User: The target is the DUF4358 domain-containing protein from Holdemania.

Target sequence: MWRIGKIMKKWSVLIAAALMMTGCQSPAADNRSRSVAEVMNQLSQKADPEQTLVDVEADQIDAFYFFEQGEVLEQQLKMASDTRADQIAVFEVAHPDQARKVIESSLEAMQQQNANYFPEEAAKLKQACIMNKGAIFAVVVGEAADAVCSAGLE

Starting minibinder: MSLSKNDRSMAVLVRYLHGDPPDADDSVAAVRARIRDIEENGEDPRRVMRGIKLLLRVYQSGNEDLLRKIAREYGLDPDELERLLAAAQ

Here is the predicted structure of the unmutated complex.
Amino acid sequence: MWRIGKIMKKWSVLIAAALMMTGCQSPAADNRSRSVAEVMNQLSQKADPEQTLVDVEADQIDAFYFFEQGEVLEQQLKMASDTRADQIAVFEVAHPDQARKVIESSLEAMQQQNANYFPEEAAKLKQACIMNKGAIFAVVVGEAADAVCSAGLE
Amino acid sequence: MSLSKNDRSMAVLVRYLHGDPPDADDSVAAVRARIRDIEENGEDPRRVMRGIKLLLRVYQSGNEDLLRKIAREYGLDPDELERLLAAAQ
């Protein structure tokens, strides 16, 4: 129903690239280490009970979180499929002392991307929950972030 | 208020995908109105909005091969998309 010129028509024709609708199938969850996948499952139940977040393809996660090569051993990211900044990320990192700064810088970049066009989403990103237990780091953005942070990782 | 490189890239991409003329207003309010129109009246608004978010993040990462792959999956001309985003800098 778009009244936008030929570009909108091209978008409609891209049905064959429906990968973007399903974004990321969660193949990592099928074969992953229990610790990253278990944490993601736990957080999803708490912070995304209506299952509105979709998996991000493994080769696309680096566009959102800027870990250097070799610094992340395992990772999963779920994000909203619309303009909401809501997300859950879980990382197993090589250097726990450095990982928080990488996560904070990545969230700040997302904040700045949203600042003028989606200011409410930028505010959510500023309130992100960053937690860790050893080398497992988790990020929650959304209404549940404060509650999840108070509970911590088990 | 001066717009960052990211803001200019968002504005240009949204205008392009919304189908507005190249000289259309790219104020923050105009870009937000186009995004709302896509969300409310688009045939597949979730896919379109995810695509915008993804294309911008991949462009900012500097991963040109991935950008071109995603552009083709969206039916966009990768050369035209790259020229459009580069000109927004």

Advisor: The structures and binding outcomes discussed here are all computed predictions, not measurements.

User: What does V48F/Y74F do, in the binder's helices 3 and 4?

Advisor: Predicted binding is weaker, so the starting design remains the reference, the best design so far. Neither Val48 nor Tyr74 has a consistent target contact beforehand, and the candidate cannot be placed reliably on the target. The swaps might disturb the binder's own packing, but the contacts offer no explanation.

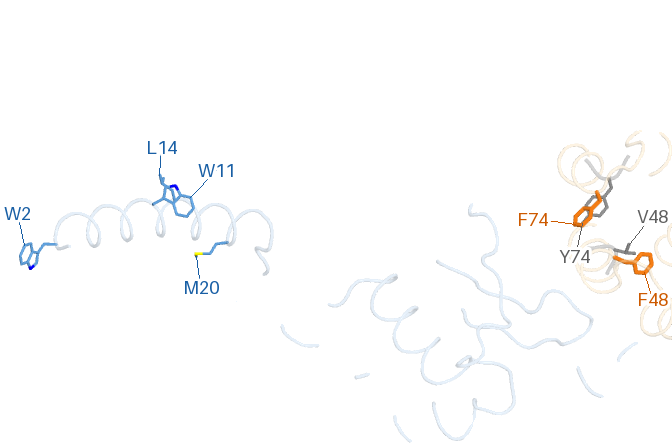
V48F/Y74F, with old side chains in gray, new ones in orange, and target Trp2, Trp11, Leu14 and Met20 in blue. Dashes in these pictures mark polar contacts in a single prediction; only those that persist from model to model count as bonds in the text.

User: How about D7F/L54T, in helices 1 and 3?

Advisor: The calculation strongly disfavors it. In the reference, binder Asp7 hydrogen-bonds to target Asn116 and makes a backbone hydrogen bond with Tyr117, while binder Leu54 rests against target Gln60 and Phe64. No dependable complex emerges for the candidate. Phenylalanine lacks aspartate's polar end and threonine offers less nonpolar surface than leucine, so either could be responsible.

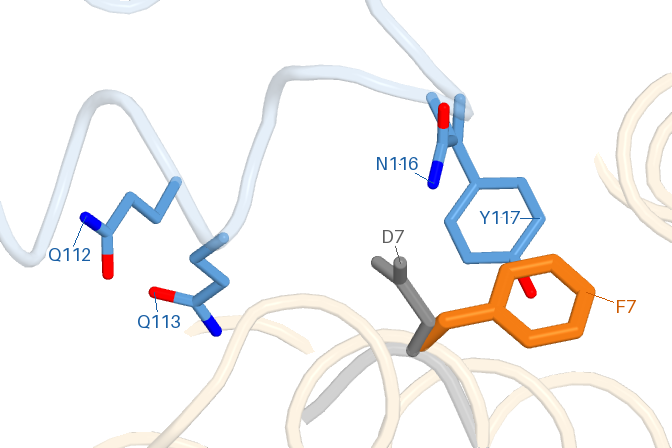
D7F overlaid on the reference pose, with target Gln112, Gln113, Asn116 and Tyr117.

User: And V31W, in helix 2?

Advisor: Predicted binding is much weaker. Val31 is one of several binder side chains gathered around target Tyr117, and with tryptophan there the model finds no convincing arrangement. The large indole ring probably does not fit the space that valine occupies.

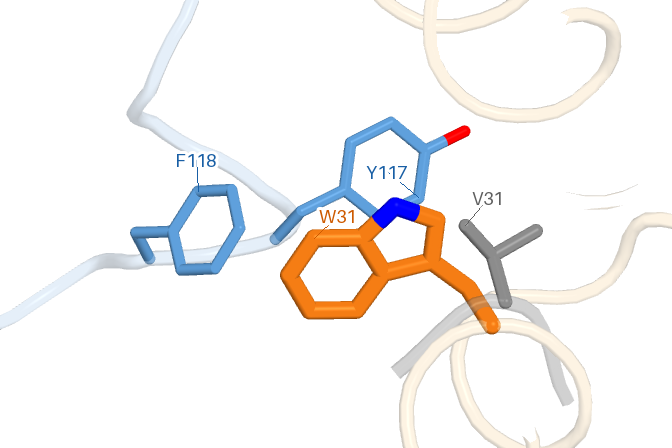
V31W overlaid on the reference pose, beside target Tyr117 and Phe118.

User: What happens with V28I, in the same helix?

Advisor: Predicted binding is much stronger, and this candidate becomes the reference. Binder Val28 touches only target Tyr117, whereas isoleucine also reaches Asn116. Elsewhere, binder Ile70 gains contact with target Gln60. In this design, one extra carbon plausibly extends the packing while preserving valine's branched shape.

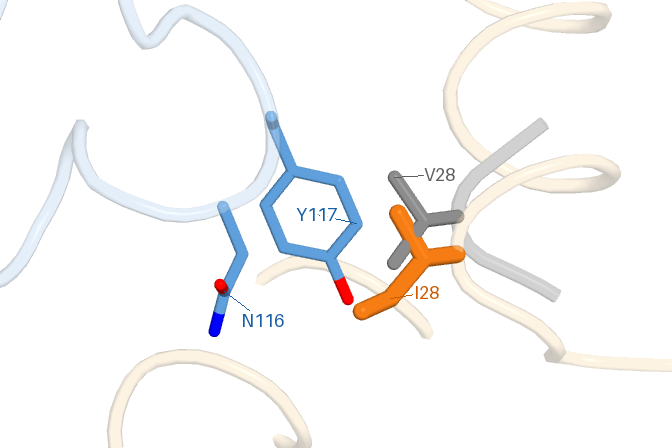
V28I next to target Asn116 and Tyr117.

User: What about V31W/Y74F on that background?

Advisor: It is heavily disfavored by the calculation. In the reference, binder Val31 contacts target Tyr117, and binder Tyr74 now lies against target Trp11. The candidate has no trustworthy placement to compare. V31W is the likelier culprit, given its earlier result alone, though losing the Tyr74 hydroxyl may contribute.

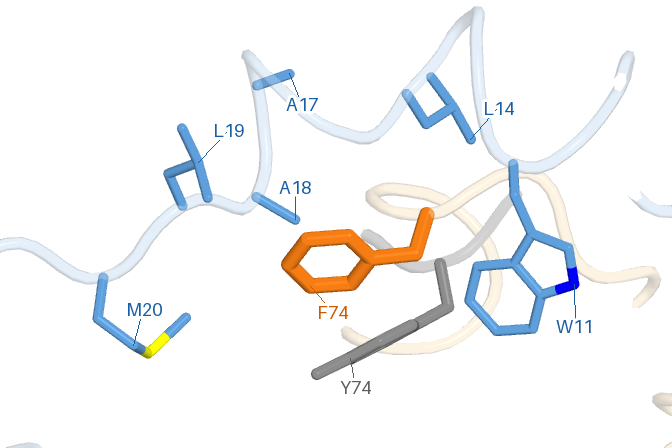
Y74F overlaid on the reference pose, with target residues including Trp11, Leu14 and Met20.

User: How does K69P, in helix 4, fare?

Advisor: Binding is predicted to be far weaker. Binder Lys69 forms a salt bridge with target Asp59, and the proline candidate yields no reliable complex. Proline both removes the positive charge and tends to break helices, and this swap cannot separate the two effects.

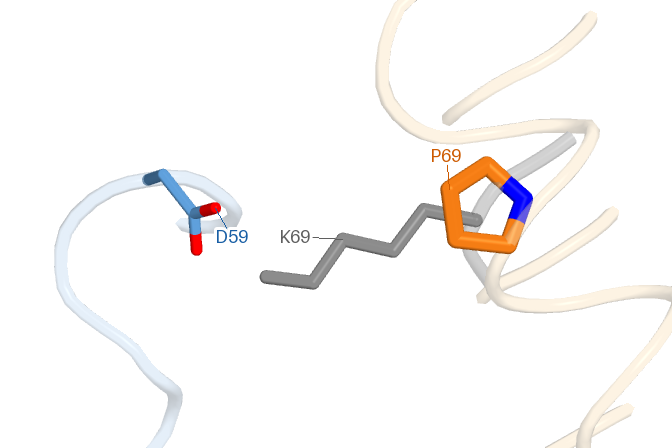
K69P overlaid on the reference pose, near target Asp59.

User: What comes of L17F/G42S, in helix 1 and a loop?

Advisor: The calculation favors it, and both swaps join Ile28 in the reference. Binder Leu17 only grazes target Ile7, and neither Phe17 nor either residue at binder position 42 holds a lasting target contact. The binder does move: its Asn6 gains a hydrogen bond to the backbone of target Gln112, and its Asp7 trades a backbone hydrogen bond with target Tyr117 for another hydrogen bond to that residue. The benefit looks indirect and cannot be assigned to either swap.

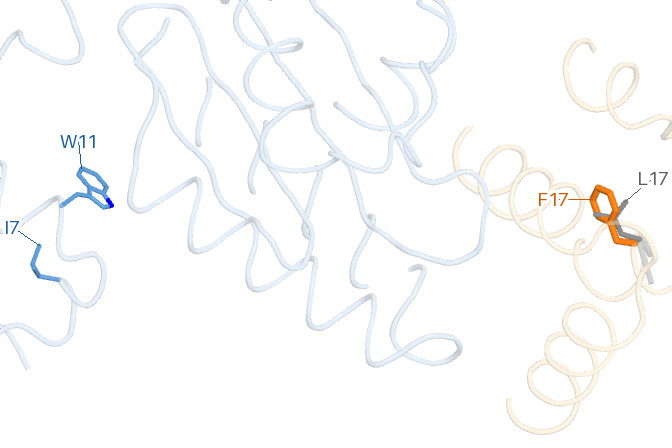
L17F with target Ile7 and Trp11.

User: And I35A/R46K, in helices 2 and 3?

Advisor: This pair makes predicted binding much weaker. Binder Ile35 touches target Tyr117 and Phe118, but alanine reaches only Phe118. Binder Arg46 hydrogen-bonds to target Ser81 and leans on Asp82, whereas lysine simply touches Ser81. The binder also repositions, gaining some packing but losing the newly acquired hydrogen bonds from its Asn6 and Asp7. Reduced coverage of the aromatic pair and the missing Ser81 bond are both plausible costs.

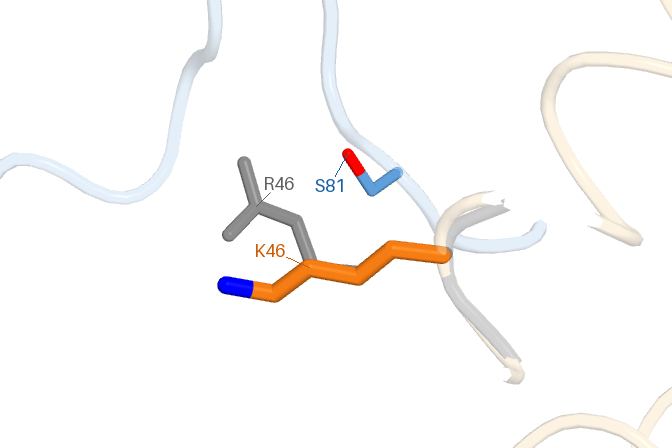
R46K near target Ser81, with the reference binder overlaid on the candidate's pose.

User: What does K53W do, in helix 3?

Advisor: It is strongly disfavored by the calculation. Binder Lys53 hydrogen-bonds to the backbone of target Ala80, Asp82 and Arg84, and has a backbone hydrogen bond with Gln113. Tryptophan gives these up to lie against target Gln113 and Asn114. Lysine's ammonium group can donate to several carbonyl oxygens at once, which likely suits this target loop better than a bulky ring does.

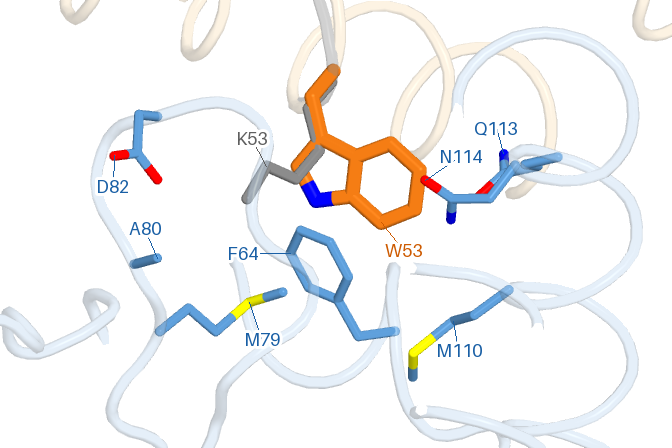
K53W among target residues including Ala80, Asp82, Gln113 and Asn114.

User: How about M10Q/S61M, in helices 1 and 3?

Advisor: Predicted binding comes out far weaker. Binder residue 10 still touches target Tyr117, and binder Met61 adds target Asp62 to serine's contact with Ala63. Elsewhere, binder Met49 loses target Phe118. A polar amide may be a poorer partner for the tyrosine ring than methionine, but the contacts do not clearly account for so large a drop, and neither swap is isolated.

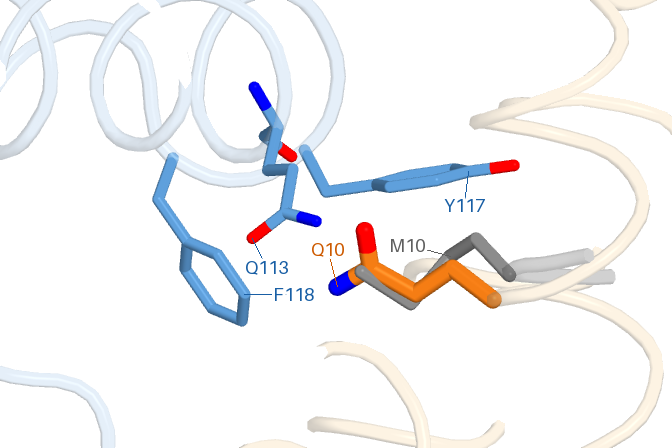
M10Q with target Gln113, Tyr117 and Phe118.

User: What is the effect of L66S, in helix 4?

Advisor: The calculation disfavors it. Binder Leu66 sits against target Asp59 and Gln60, while serine only brushes Asp59. The small polar residue probably leaves that patch poorly covered. New contacts from binder Arg50 to the backbone of target Asp55, and from binder Val58 to target Ala63, apparently do not compensate.

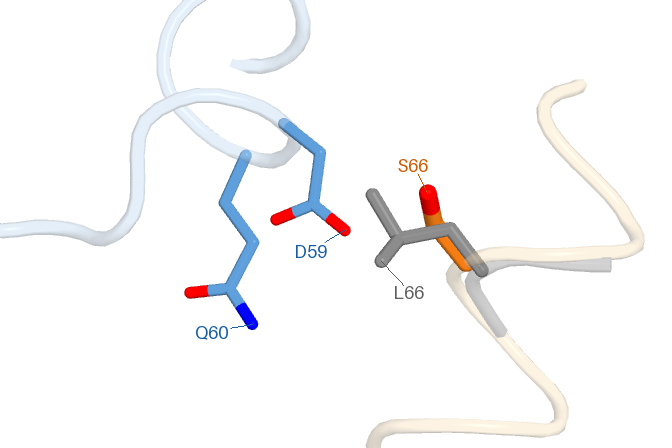
L66S beside target Asp59 and Gln60.

User: And Q60L/L84W, in the binder's helices 3 and 5?

Advisor: Predicted binding is stronger, so both swaps are carried into the reference. Neither position consistently touches the target, before or after. Among small changes elsewhere, binder Asn6 trades its bond to target Gln112 for packing against Gln113, binder Arg46 gains packing against target Ser81, and binder Met49 loses target Phe118. An effect on the binder's own fold is possible, but the contacts leave the gain unexplained.

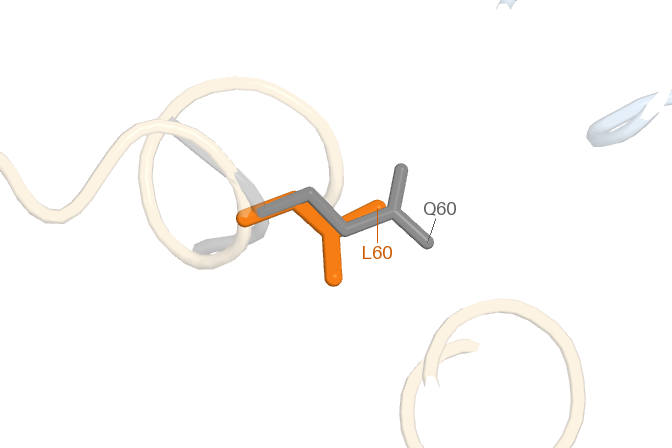
Q60L on the binder, with no target residue near enough to draw.

User: What happens with D7Y, in helix 1?

Advisor: The candidate is predicted to bind much more weakly. Tyrosine touches target Asn116 and Tyr117 and keeps the backbone hydrogen bond with Tyr117, but aspartate's hydrogen bond to Asn116 is gone. Together with the earlier candidate containing D7F, this suggests that a short polar side chain suits the site better than an aromatic one.

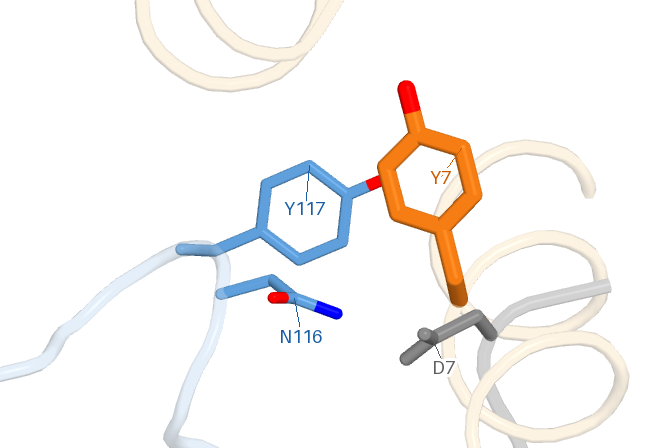
D7Y alongside target Asn116 and Tyr117.

User: How does V31L/E39D, both in helix 2, turn out?

Advisor: The calculation disfavors it by a wide margin. Binder Leu31 retains valine's contact with target Tyr117. Binder Glu39, however, both touches and hydrogen-bonds to target Thr83, and aspartate holds no regular contact. It has the same charge but is one carbon shorter, so lost reach is a likely cause, although leucine's different shape may also matter.

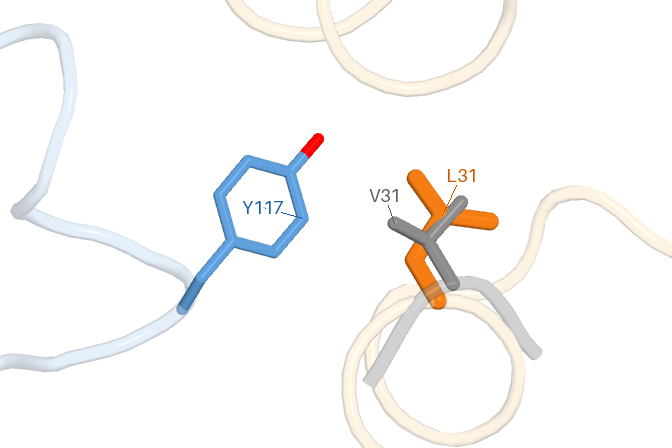
V31L against target Tyr117.

User: What about I28V/R32K, also in helix 2?

Advisor: Predicted binding is essentially unchanged, and the reference stays. Returning binder residue 28 to valine drops its contact with target Asn116, while binder Lys32 touches target Tyr117 as arginine does. The binder shifts, and its Asn6 gains a hydrogen bond to the backbone of target Gln113. Given the large earlier gain from V28I, either lysine compensates or isoleucine matters less in this background.

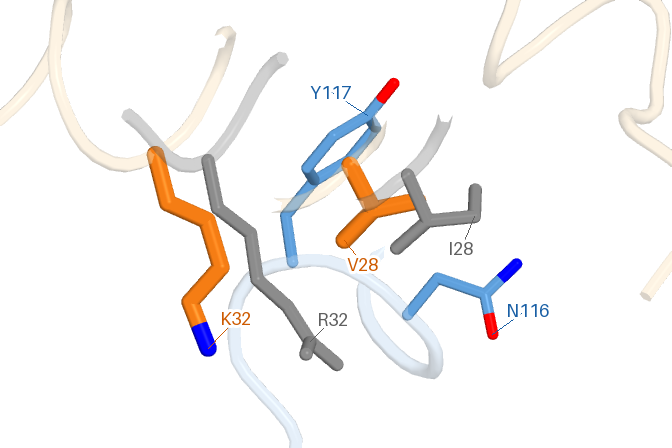
I28V/R32K with target Asn116 and Tyr117.

User: And I35Y?

Advisor: Here predicted binding is weaker. Tyrosine keeps binder Ile35's contact with target Phe118 and extends to Thr83, but binder Glu39 loses both its hydrogen bond and its packing there. The larger ring seems to displace a useful neighbor, so the added contact comes at a price.

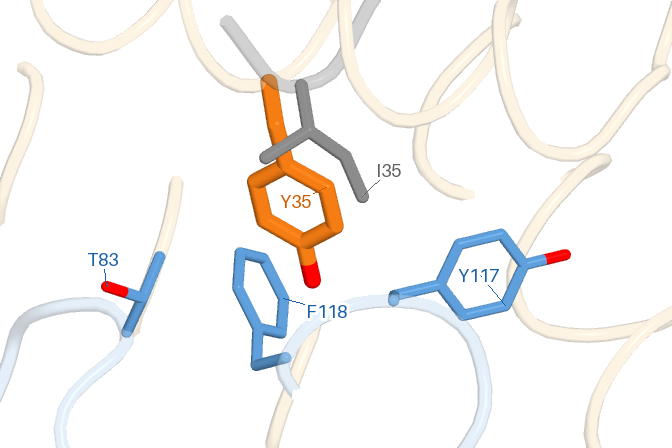
I35Y among target Thr83, Tyr117 and Phe118.

User: What does I28V/L56Q do, in helices 2 and 3?

Advisor: It is disfavored by the calculation. Binder Val28 again misses target Asn116, while binder Gln56 keeps leucine's contact with target Gln113 and adds a hydrogen bond. The binder settles differently, with its Asn6, Asp7 and Glu39 each giving up an interaction. The new bond apparently does not offset the losses, and the blame cannot be divided between the swaps.

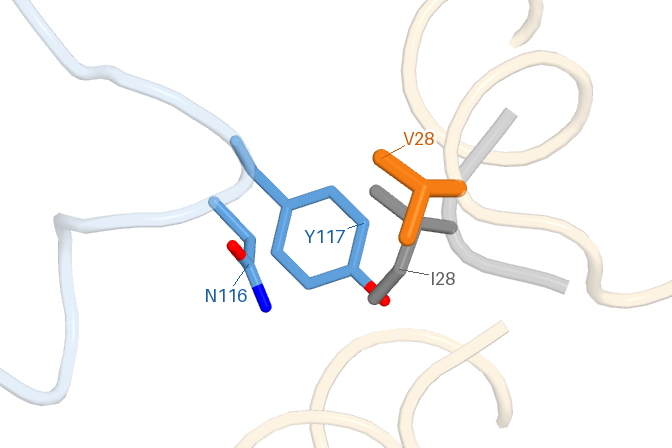
I28V near target Asn116 and Tyr117.

User: How about R57Q/E64R, in helices 3 and 4?

Advisor: Weaker binding is predicted. Binder Arg57 hydrogen-bonds to the backbone of target Ala63 and lies across Ala63, Phe64 and Phe66. Glutamine keeps only Phe64, and the binder moves. Binder position 64 has no persistent target contact with either charge. Losing arginine's long reach is the simpler explanation, though the charge reversal cannot be excluded.

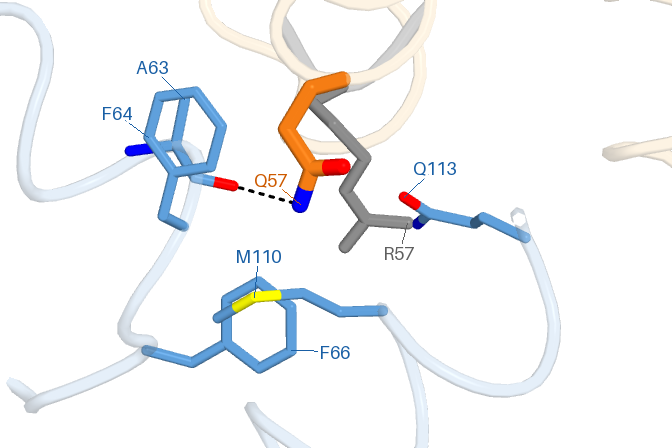
R57Q near target Ala63, Phe64 and Phe66, with the reference binder overlaid on the candidate's pose.

User: Which design comes out best overall?

Advisor: The one carrying L17F/V28I/G42S/Q60L/L84W. Its predicted binding is much stronger than the starting design's, and its interface is modelled with confidence.

Final sequence: MSLSKNDRSMAVLVRYFHGDPPDADDSIAAVRARIRDIEENSEDPRRVMRGIKLLLRVYLSGNEDLLRKIAREYGLDPDELERWLAAAQ

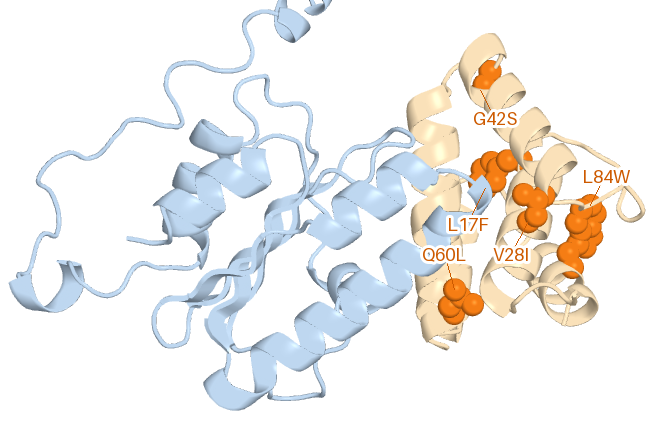
The whole final complex, with the target in pale blue, the binder in pale orange, and side chains that differ from the start as orange spheres.

User: What does this target want from a binder?

Advisor: The predictions favor a snug, largely aliphatic surround for target Tyr117 and Phe118, supplied by binder Met10, Ile28, Val31 and Ile35 together with Arg32. Valine at 28 with lysine at 32 is tolerated as a pair. Beside this cluster, they favor the short, polar binder Asp7 bonding to target Asn116.

At the target loop from Ala80 to Arg84, they favor long polar side chains: binder Lys53 for the backbone and Glu39 for target Thr83. Along target Asp59 to Phe66, the preferred design uses binder Leu54, Leu66 and Ile70 for packing, Arg57 for packing and a bond to the backbone, and Lys69 for the salt bridge. Several of these assignments rest only on contacts or paired swaps. Positions away from the interface also deserve attention, since two favored pairs make no steady contact themselves.

The predictions argue against bulky aromatics at binder positions 7, 31, 35 and 53, serine at 66 and proline at 69. Less certainly, they also disfavor shortening the side chains at 35, 39, 54 and 57.